Interviewer: What chemical problem does this site pose?

Designer: The target, a nucleotidyltransferase from Bacteroidota, presents helices, strands and loops that mix greasy side chains with hydroxyls and charges of both signs. A binder has to cover the greasy parts without leaving buried polar groups unpartnered. Every structure and binding effect here comes from computation, not experiment.

Interviewer: The target sequence is: MHNLSIVEQWLESAFGDHKCLLELYIIGSVLVDENIANDVDIVQRIYFKKGYIVDAYSQSLKEIKEEFYSTFSKSLHVTTFTQNENLSFEYFISLNNYIRII

The starting 94-residue minibinder is: SKMLEQIEALEAEAEAIMKIYDGEGMDIPKELESILKRIVKFGENADKMSKKEFKKFLKKFYKDLKNFLKNNPDLDSQTRRFAKGLMEMIKKIL

Predicted structure:
């Protein structure tokens, strides 16, 4: 696996157009031992604004996952919470080590 | 109005859920997808409905989501979470 810092910077850049709409975290085995991890796990909490059309985000995520695999030869595994799932999110994140990148 | 805002939020949540599945490359269970599409259609027509009609549709959606959860005990945690979240949103409107 490439340096974790490089992965962090890549992900921050890739999701950059969506900074006002989401929080982004890296979790899972890559934080423990980057040499063992077969994928990189991320968690998003998405804040949809009233009237926002989410089609552009959905397509962007598809492209990011493809580009991530092409760049790092590892799968990007995504877990997503909506803004209406705050209690579930807080519980989930409390059970994990994480690095917040957005 | 507050009720219209809450219905718009419900519609937006249903759309968001469908797009999350799409972006993650996951198939939506057919039962859930049907409910989500009906919620979106309901939201599109909300300005033409009486409060009694609203409550009738919302109670139906709530019941359908509850039955979906009951009929599918082996759901992944994300799908269960989405269905329960929608039920809670509907309950707040009712």
């Amino acid at each position: 696996m490439h340096n974790l810092s490089i992965v962090e910077q890549w992900l921050e850049s890739a999701f950059g157009d969506h900074k006002c709409l989401l929080e982004l975290y890296i979790i899972g085995s890559v934080l423990v031992d980057e040499n063992i991890a077969n994928d990189v796990d991320i968690v998003q909490r998405i804040y949809f604004k009233k009237g926002y059309i989410v089609d552009a985000y959905s397509q962007s995520l598809k492209e990011i996952k493809e580009e991530f695999y092409s760049t790092f030869s590892k799968s990007l595994h995504v877990t997503t919470f909506t803004q209406n799932e705050n209690l579930s999110f807080e519980y989930f994140i409390s059970l994990n080590n994480y690095i917040r990148i957005i | 109005s507050k009720m219209l805002e809450q219905i718009e939020a419900l519609e937006a949540e249903a759309e968001a859920i469908m797009k999350i599945y799409d972006g993650e490359g996951m198939d939506i269970p057919k039962e859930l997808e049907s409910i989500l599409k009906r919620i979106v259609k309901f939201g599109e027509n909300a300005d033409k409905m009486s409060k009694k009609e609203f409550k009738k549709f919302l109670k139906k959606f709530y019941k359908d989501l509850k039955n979906f959860l009951k009929n599918n005990p082996d759901l992944d945690s994300q799908t269960r979470r989405f269905a329960k979240g929608l039920m809670e949103m509907i309950k707040k409107i009712l």

Each mutant builds on the parent, the best design so far. In the binder, E13 hydrogen-bonds to target T82 and N84, I20 rests on target T80, and the G23 backbone bonds to target S58. Would E13P, I20L and G23N likely compromise the hold?

Designer: Yes, severely, with no reliable pose predicted. Proline may disrupt the first helix, though three simultaneous mutations obscure the cause.

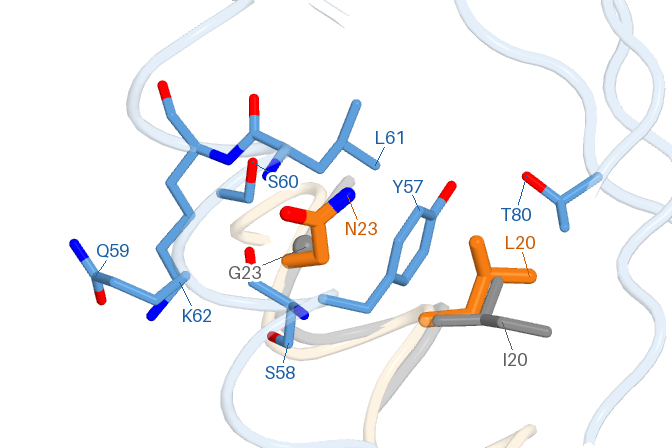
G23N and I20L overlaid on the parent's pose near target S58 and T80, with old side chains gray, new ones orange and target residues blue. Here and below, any dashes link polar atoms that lie close in one sampled model; some don't hold up in repeat predictions, and the text doesn't count them.

Interviewer: Binder F82 leans on target E85. Which better describes E13M with F82L, a stronger predicted binder or a weaker one?

Designer: Much weaker, with no convincing placement. Losing the ring at 82 may matter, or methionine may fit poorly at 13.

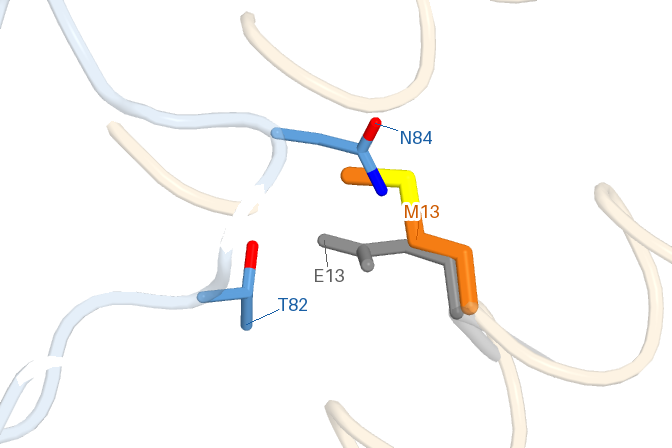
E13M overlaid on the parent's pose beside target T82 and N84.

Interviewer: Binder R81 bonds to the backbone of target T80, lies against target F81, E85 and S88, and forms a salt bridge with that E85. Should I expect G23A with R81L to leave binding intact?

Designer: Expect a change, greatly for the worse, and no dependable pose. Leucine can supply neither arginine's charge nor its side-chain hydrogen bonds, and alanine may crowd position 23.

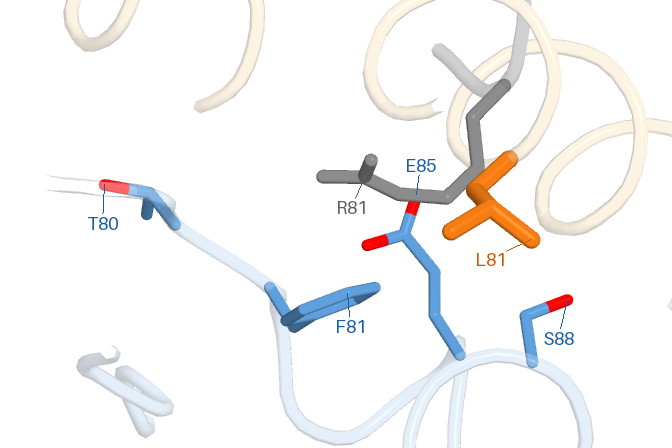
R81L with target T80, F81, E85 and S88.

Interviewer: Binder D27 sits in a loop without steady target contact. Does D27K with F82H, at the ring touching target E85, retain less predicted affinity?

Designer: No, it holds more and becomes the parent. H82 hydrogen-bonds to target E85, plausibly suiting a carboxylate better than phenylalanine does, while K27 stays clear. Binder E24 also gains a bond to the backbone of target T80 as binder Q78 loses one.

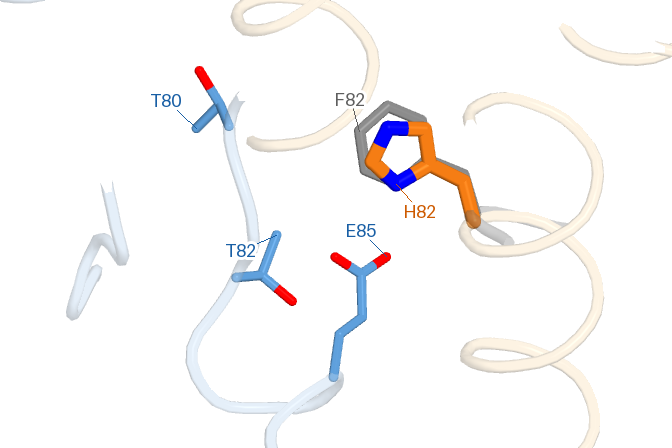
F82H with target T80, T82 and E85.

Interviewer: Binder E24 now engages target K65, V78 and T80, Q78 grazes target T79, and R81 keeps its salt bridge. Estimate whether E24Q, Q78Y and R81E improve, impair or maintain binding.

Designer: They likely impair it badly, leaving no credible pose. Putting an acid where arginine met target E85 suggests repulsion, although the other mutations may contribute.

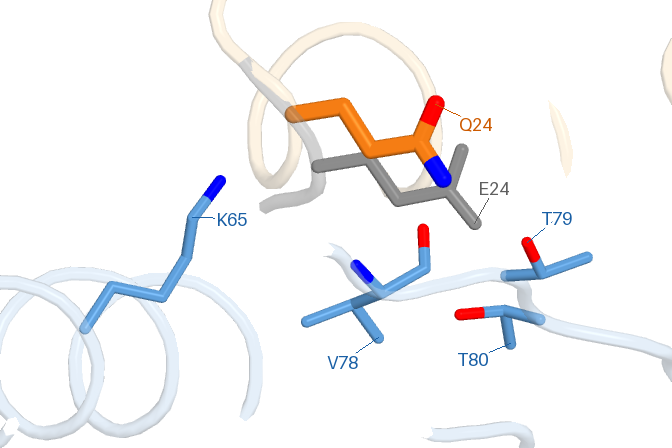
E24Q overlaid on the parent's pose near target K65, V78 and T80.

Interviewer: Binder I20 and R81 both touch target T80. If we swap in I20K and R81D, does the modelled hold differ?

Designer: Yes, it loses a great deal. The binder adopts another pose, where neither new residue makes lasting contact. Probably a charge at 20 is hard to bury, and aspartate cannot replace arginine's pairing.

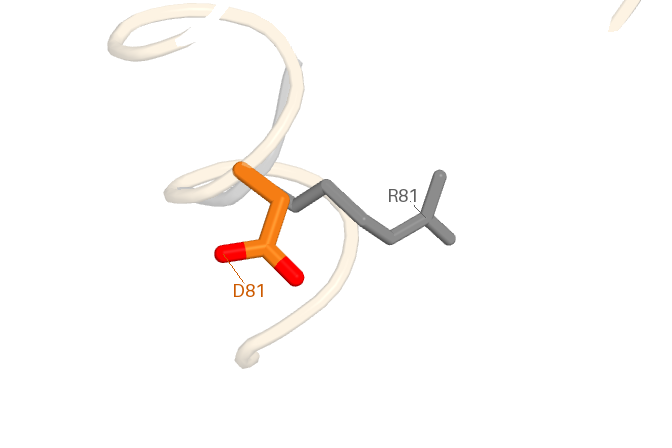
R81D, with the parent laid onto the mutant's pose and no target residue close enough to draw.

Interviewer: Neither A12 in the binder's first helix nor L32 in its second touches the target consistently. Would A12V with L32F likely compromise the hold?

Designer: Unlikely; it would probably tighten, and both carry forward. V12 nestles against target F48, K49 and K50, and binder I20 now reaches F48 too. Valine seems to fill space alanine left open, though F32, still off the interface, could help indirectly.

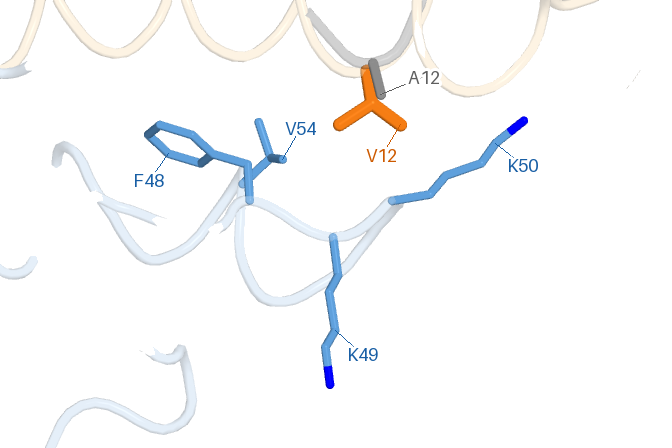
A12V with target F48, K49, K50 and V54.

Interviewer: So binder I20 contacts target F48 and T80, while Q78 still skims target T79. Is I20Q with Q78T predicted to be stronger or weaker?

Designer: Far weaker. Q20 keeps target T80 but loses F48, T78 makes no regular contact, and binder D22 lets go of target S58. A polar amide probably suits that aromatic neighborhood poorly.

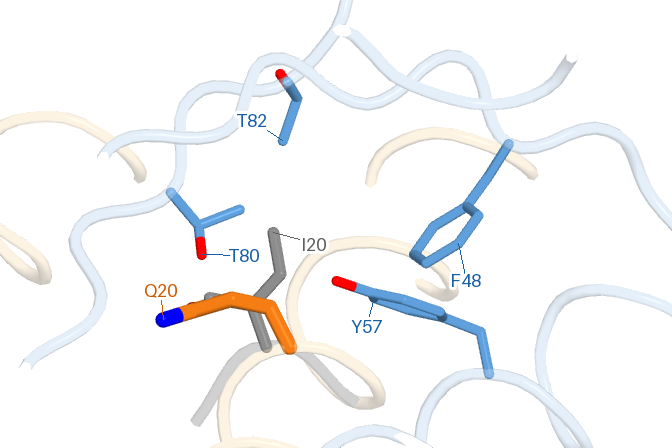
I20Q with target F48, Y57, T80 and T82.

Interviewer: Binder E8 brushes target K50, and V12 sits against the same loop. Should I expect E8Y with V12Y to change binding?

Designer: Yes, for the worse in the model. Y12 touches target F48, K49 and V54 and bonds to the K49 backbone, but Y8 finds no partner and binder E11 loses its salt bridge to target K50. The extra bulk may disturb that pairing.

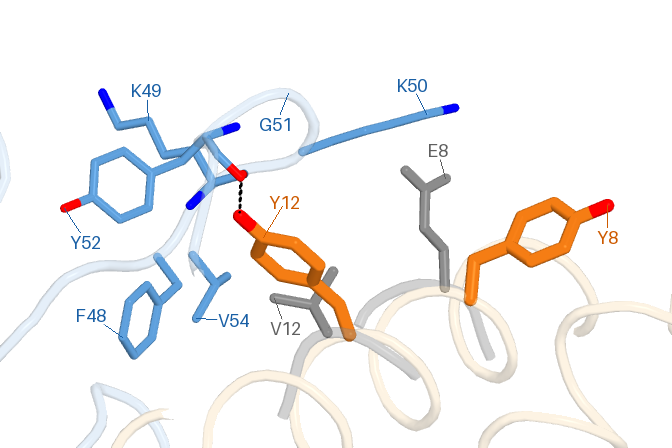
V12Y and E8Y with target F48, K49, K50 and V54.

Interviewer: Binder E13 bonds to target T82 and N84 but lies near target E85, a like charge. Binder I28 and F54 have no stable target contact. Does E13I with I28K and F54K retain less predicted affinity?

Designer: No, it holds more, making it the new parent. I13 settles against target Q83 and N84, the lysines stay off the interface, and binder I20 gains target Y57. Relieving repulsion with a branched side chain may outweigh the lost hydrogen bonds, though the lysines could share the credit.

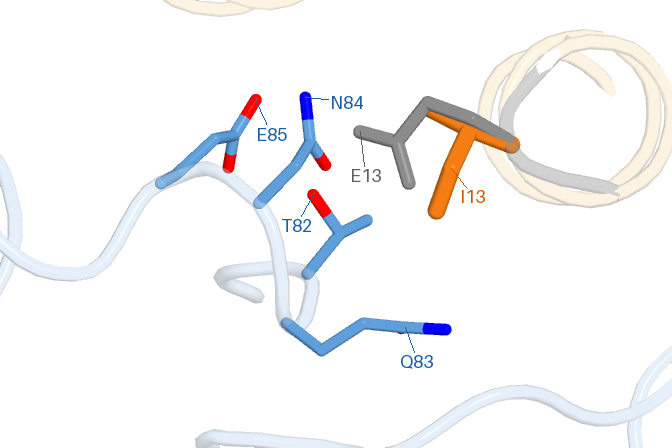
E13I with target T82, Q83, N84 and E85.

Interviewer: Binder E8 only skirts target K50, and A9 has no steady partner. What is your estimate for E8D with A9E?

Designer: It likely impairs binding. D8 forms a salt bridge with target K50 and E9 just reaches target Q83, while binder I20 loses target Y57. That lost packing may count for more, but the contacts give no clear explanation.

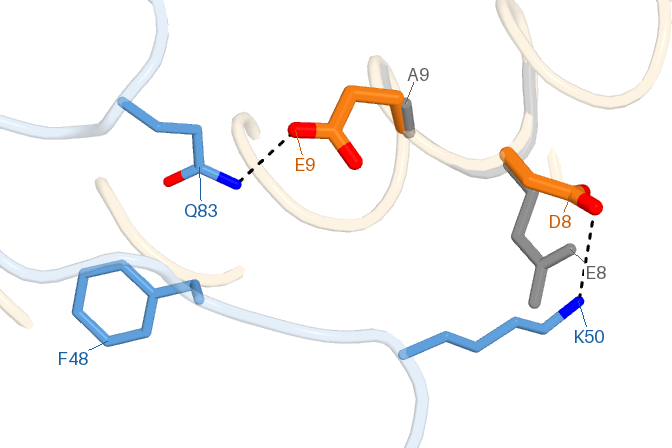
E8D and A9E with target F48, K50 and Q83.

Interviewer: Binder E24 and R81 both hydrogen-bond to target T80. If we swap in E24K and R81L, is the predicted hold any different?

Designer: Yes, it falls sharply, and no pose is trustworthy. Lysine brings positive charge near target K65, while leucine forfeits the bridge to target E85; either could be responsible.

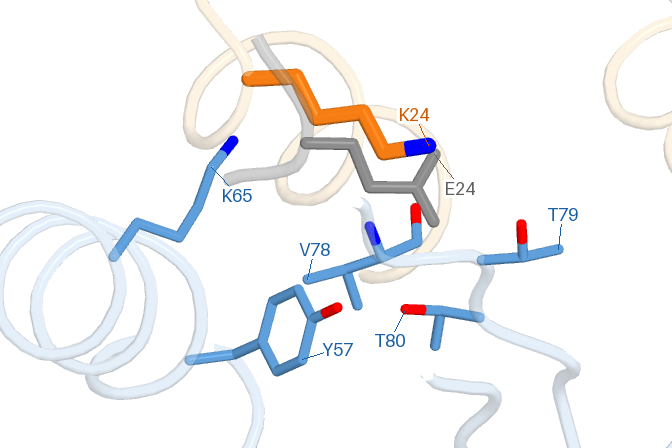
E24K overlaid on the parent's pose near target K65, V78 and T80.

Interviewer: The backbones of binder G23 and E24 both bond to target K65. Would G23Q with E24Y likely compromise the hold?

Designer: Yes, the predicted loss is large. Q23 keeps its backbone bond and touches target L61, but Y24 only grazes target V78 and T80, its hydrogen bonds gone. Binder I20 also loses target F48 and Y57, suggesting that the larger residues displace the helix.

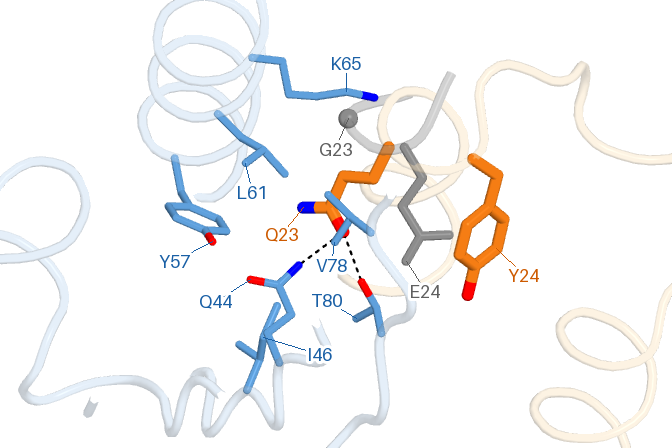
E24Y and G23Q with target L61, K65, V78 and T80.

Interviewer: Binder I20 lies against target F48, Y57 and T80, and the G85 backbone bonds to target N84. Which describes I20L with G85H in the model, stronger or weaker?

Designer: Stronger, so both are kept. L20 fits among target I46, F48, V54, Y57 and S58, while H85 rests on target E85 and hydrogen-bonds to target S88. Both plausibly help, despite fewer contacts at binder 23 and 24. I20L also appeared in the first mutant, so its companions or background probably caused that loss.

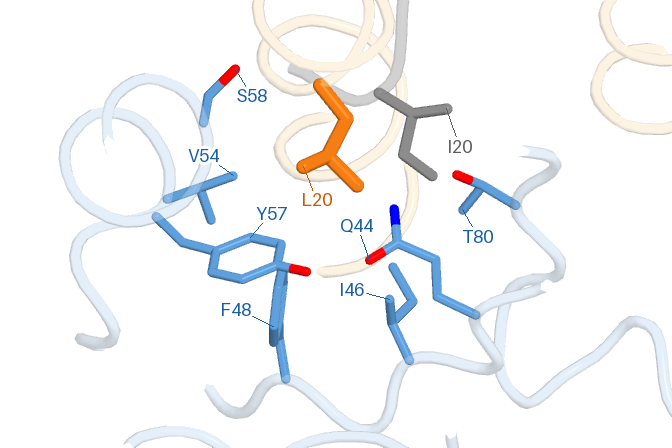
I20L with target I46, F48, V54, Y57 and S58.

Interviewer: Binder E11 pairs with target K50, I13 touches target T82 and N84, and E24 bonds to target K65 and T80. Should I expect E11W, I13H and E24Q to leave binding intact?

Designer: Expect it to get far worse. H13 bonds to target T82, and Q24 to target T80 and the V78 backbone, but W11 has no lasting contact. Removing two acids near target lysines may cost more than those bonds return.

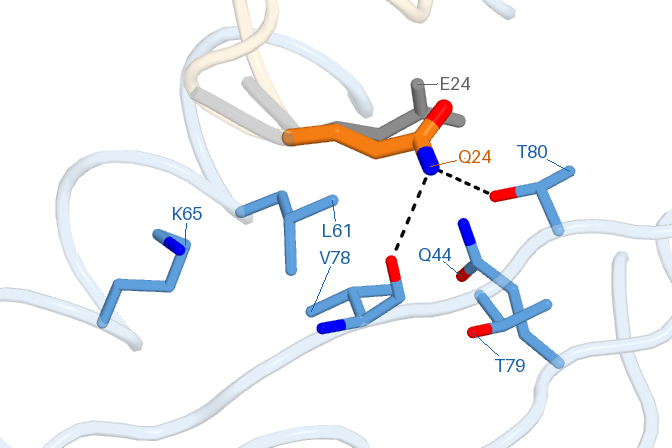
E24Q with target K65, V78, T79 and T80.

Interviewer: Binder E11 and R81 form salt bridges with target K50 and E85, respectively. Does E11I with R81S retain less predicted affinity?

Designer: Yes, much less, and the placement becomes uncertain. Neither replacement can form a salt bridge, which is the likely reason.

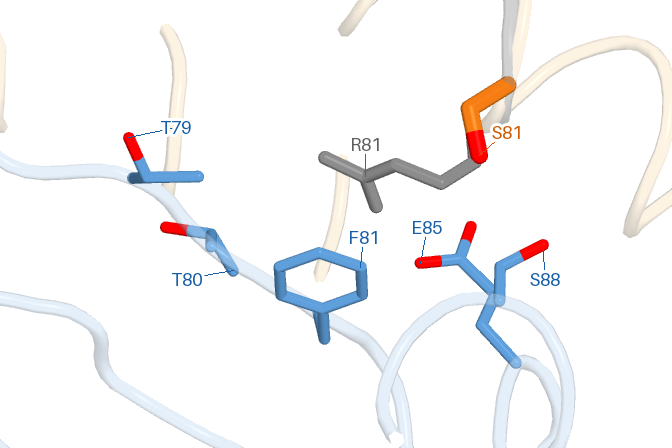
R81S overlaid on the parent's pose near target T80, F81 and E85.

Interviewer: Binder H82 bonds to target E85, and H85 to target S88. How do you estimate H82F with H85V?

Designer: It likely impairs binding heavily, with no well-defined pose. Neither side chain can hydrogen-bond. The starting design docks with F82, so valine or the combination may be the greater problem.

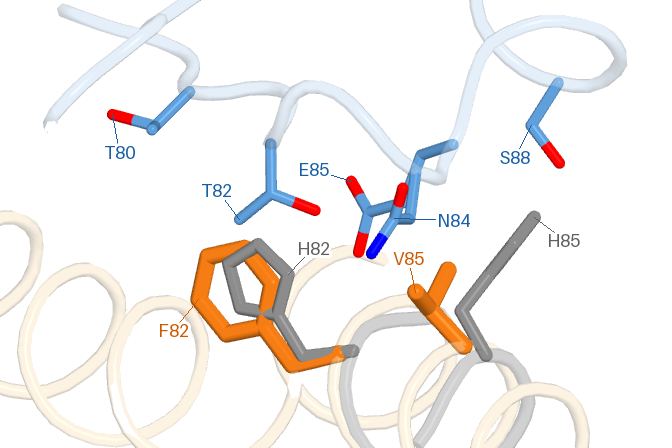
H85V and H82F overlaid on the parent's pose near target N84, E85 and S88.

Interviewer: Binder E11 and V12 both contact target K50, with V12 also against F48 and K49. If we swap in E11S and V12N, does the modelled hold change?

Designer: Yes, it drops steeply, and no firm pose emerges. Giving up both the charge pair and the nonpolar packing probably releases that loop.

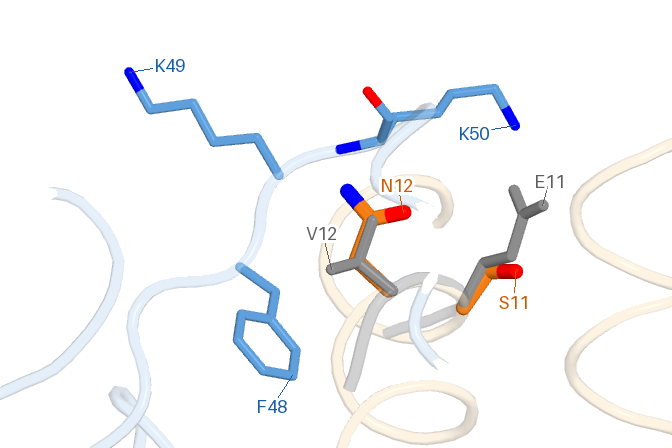
V12N and E11S overlaid on the parent's pose near target F48, K49 and K50.

Interviewer: Which design comes out best?

Designer: The one carrying A12V, E13I, I20L, D27K, I28K, L32F, F54K, F82H and G85H. It has a confidently modelled interface and is predicted to bind far better than the start.

Its sequence is: SKMLEQIEALEVIAEAIMKLYDGEGMKKPKEFESILKRIVKFGENADKMSKKEKKKFLKKFYKDLKNFLKNNPDLDSQTRRHAKHLMEMIKKIL

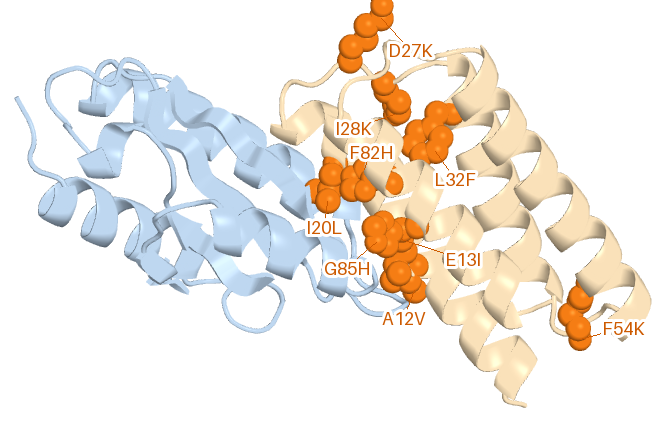
The final complex, with the target pale blue, the binder pale orange and side chains differing from the start as orange spheres.

Interviewer: What does this target want from a binder?

Designer: The predictions favor modestly sized nonpolar residues on the binder's first helix: valine at 12 against target F48 and its loop, isoleucine at 13 against target T82 and N84, and leucine at 20 among target I46, F48, V54 and Y57. Around them, they favor keeping binder E11 for target K50, glycine at 23, and E24 for target T80 and K65. On the fourth helix, they favor binder R81 and H82 facing target E85, with H85 reaching target S88.

Because mutations always come in groups, each preference is an inference. The predictions argue against polar side chains at binder 12 or 20, bulk at 23, proline in the first helix, and removing or reversing the charges at 11, 24 and 81.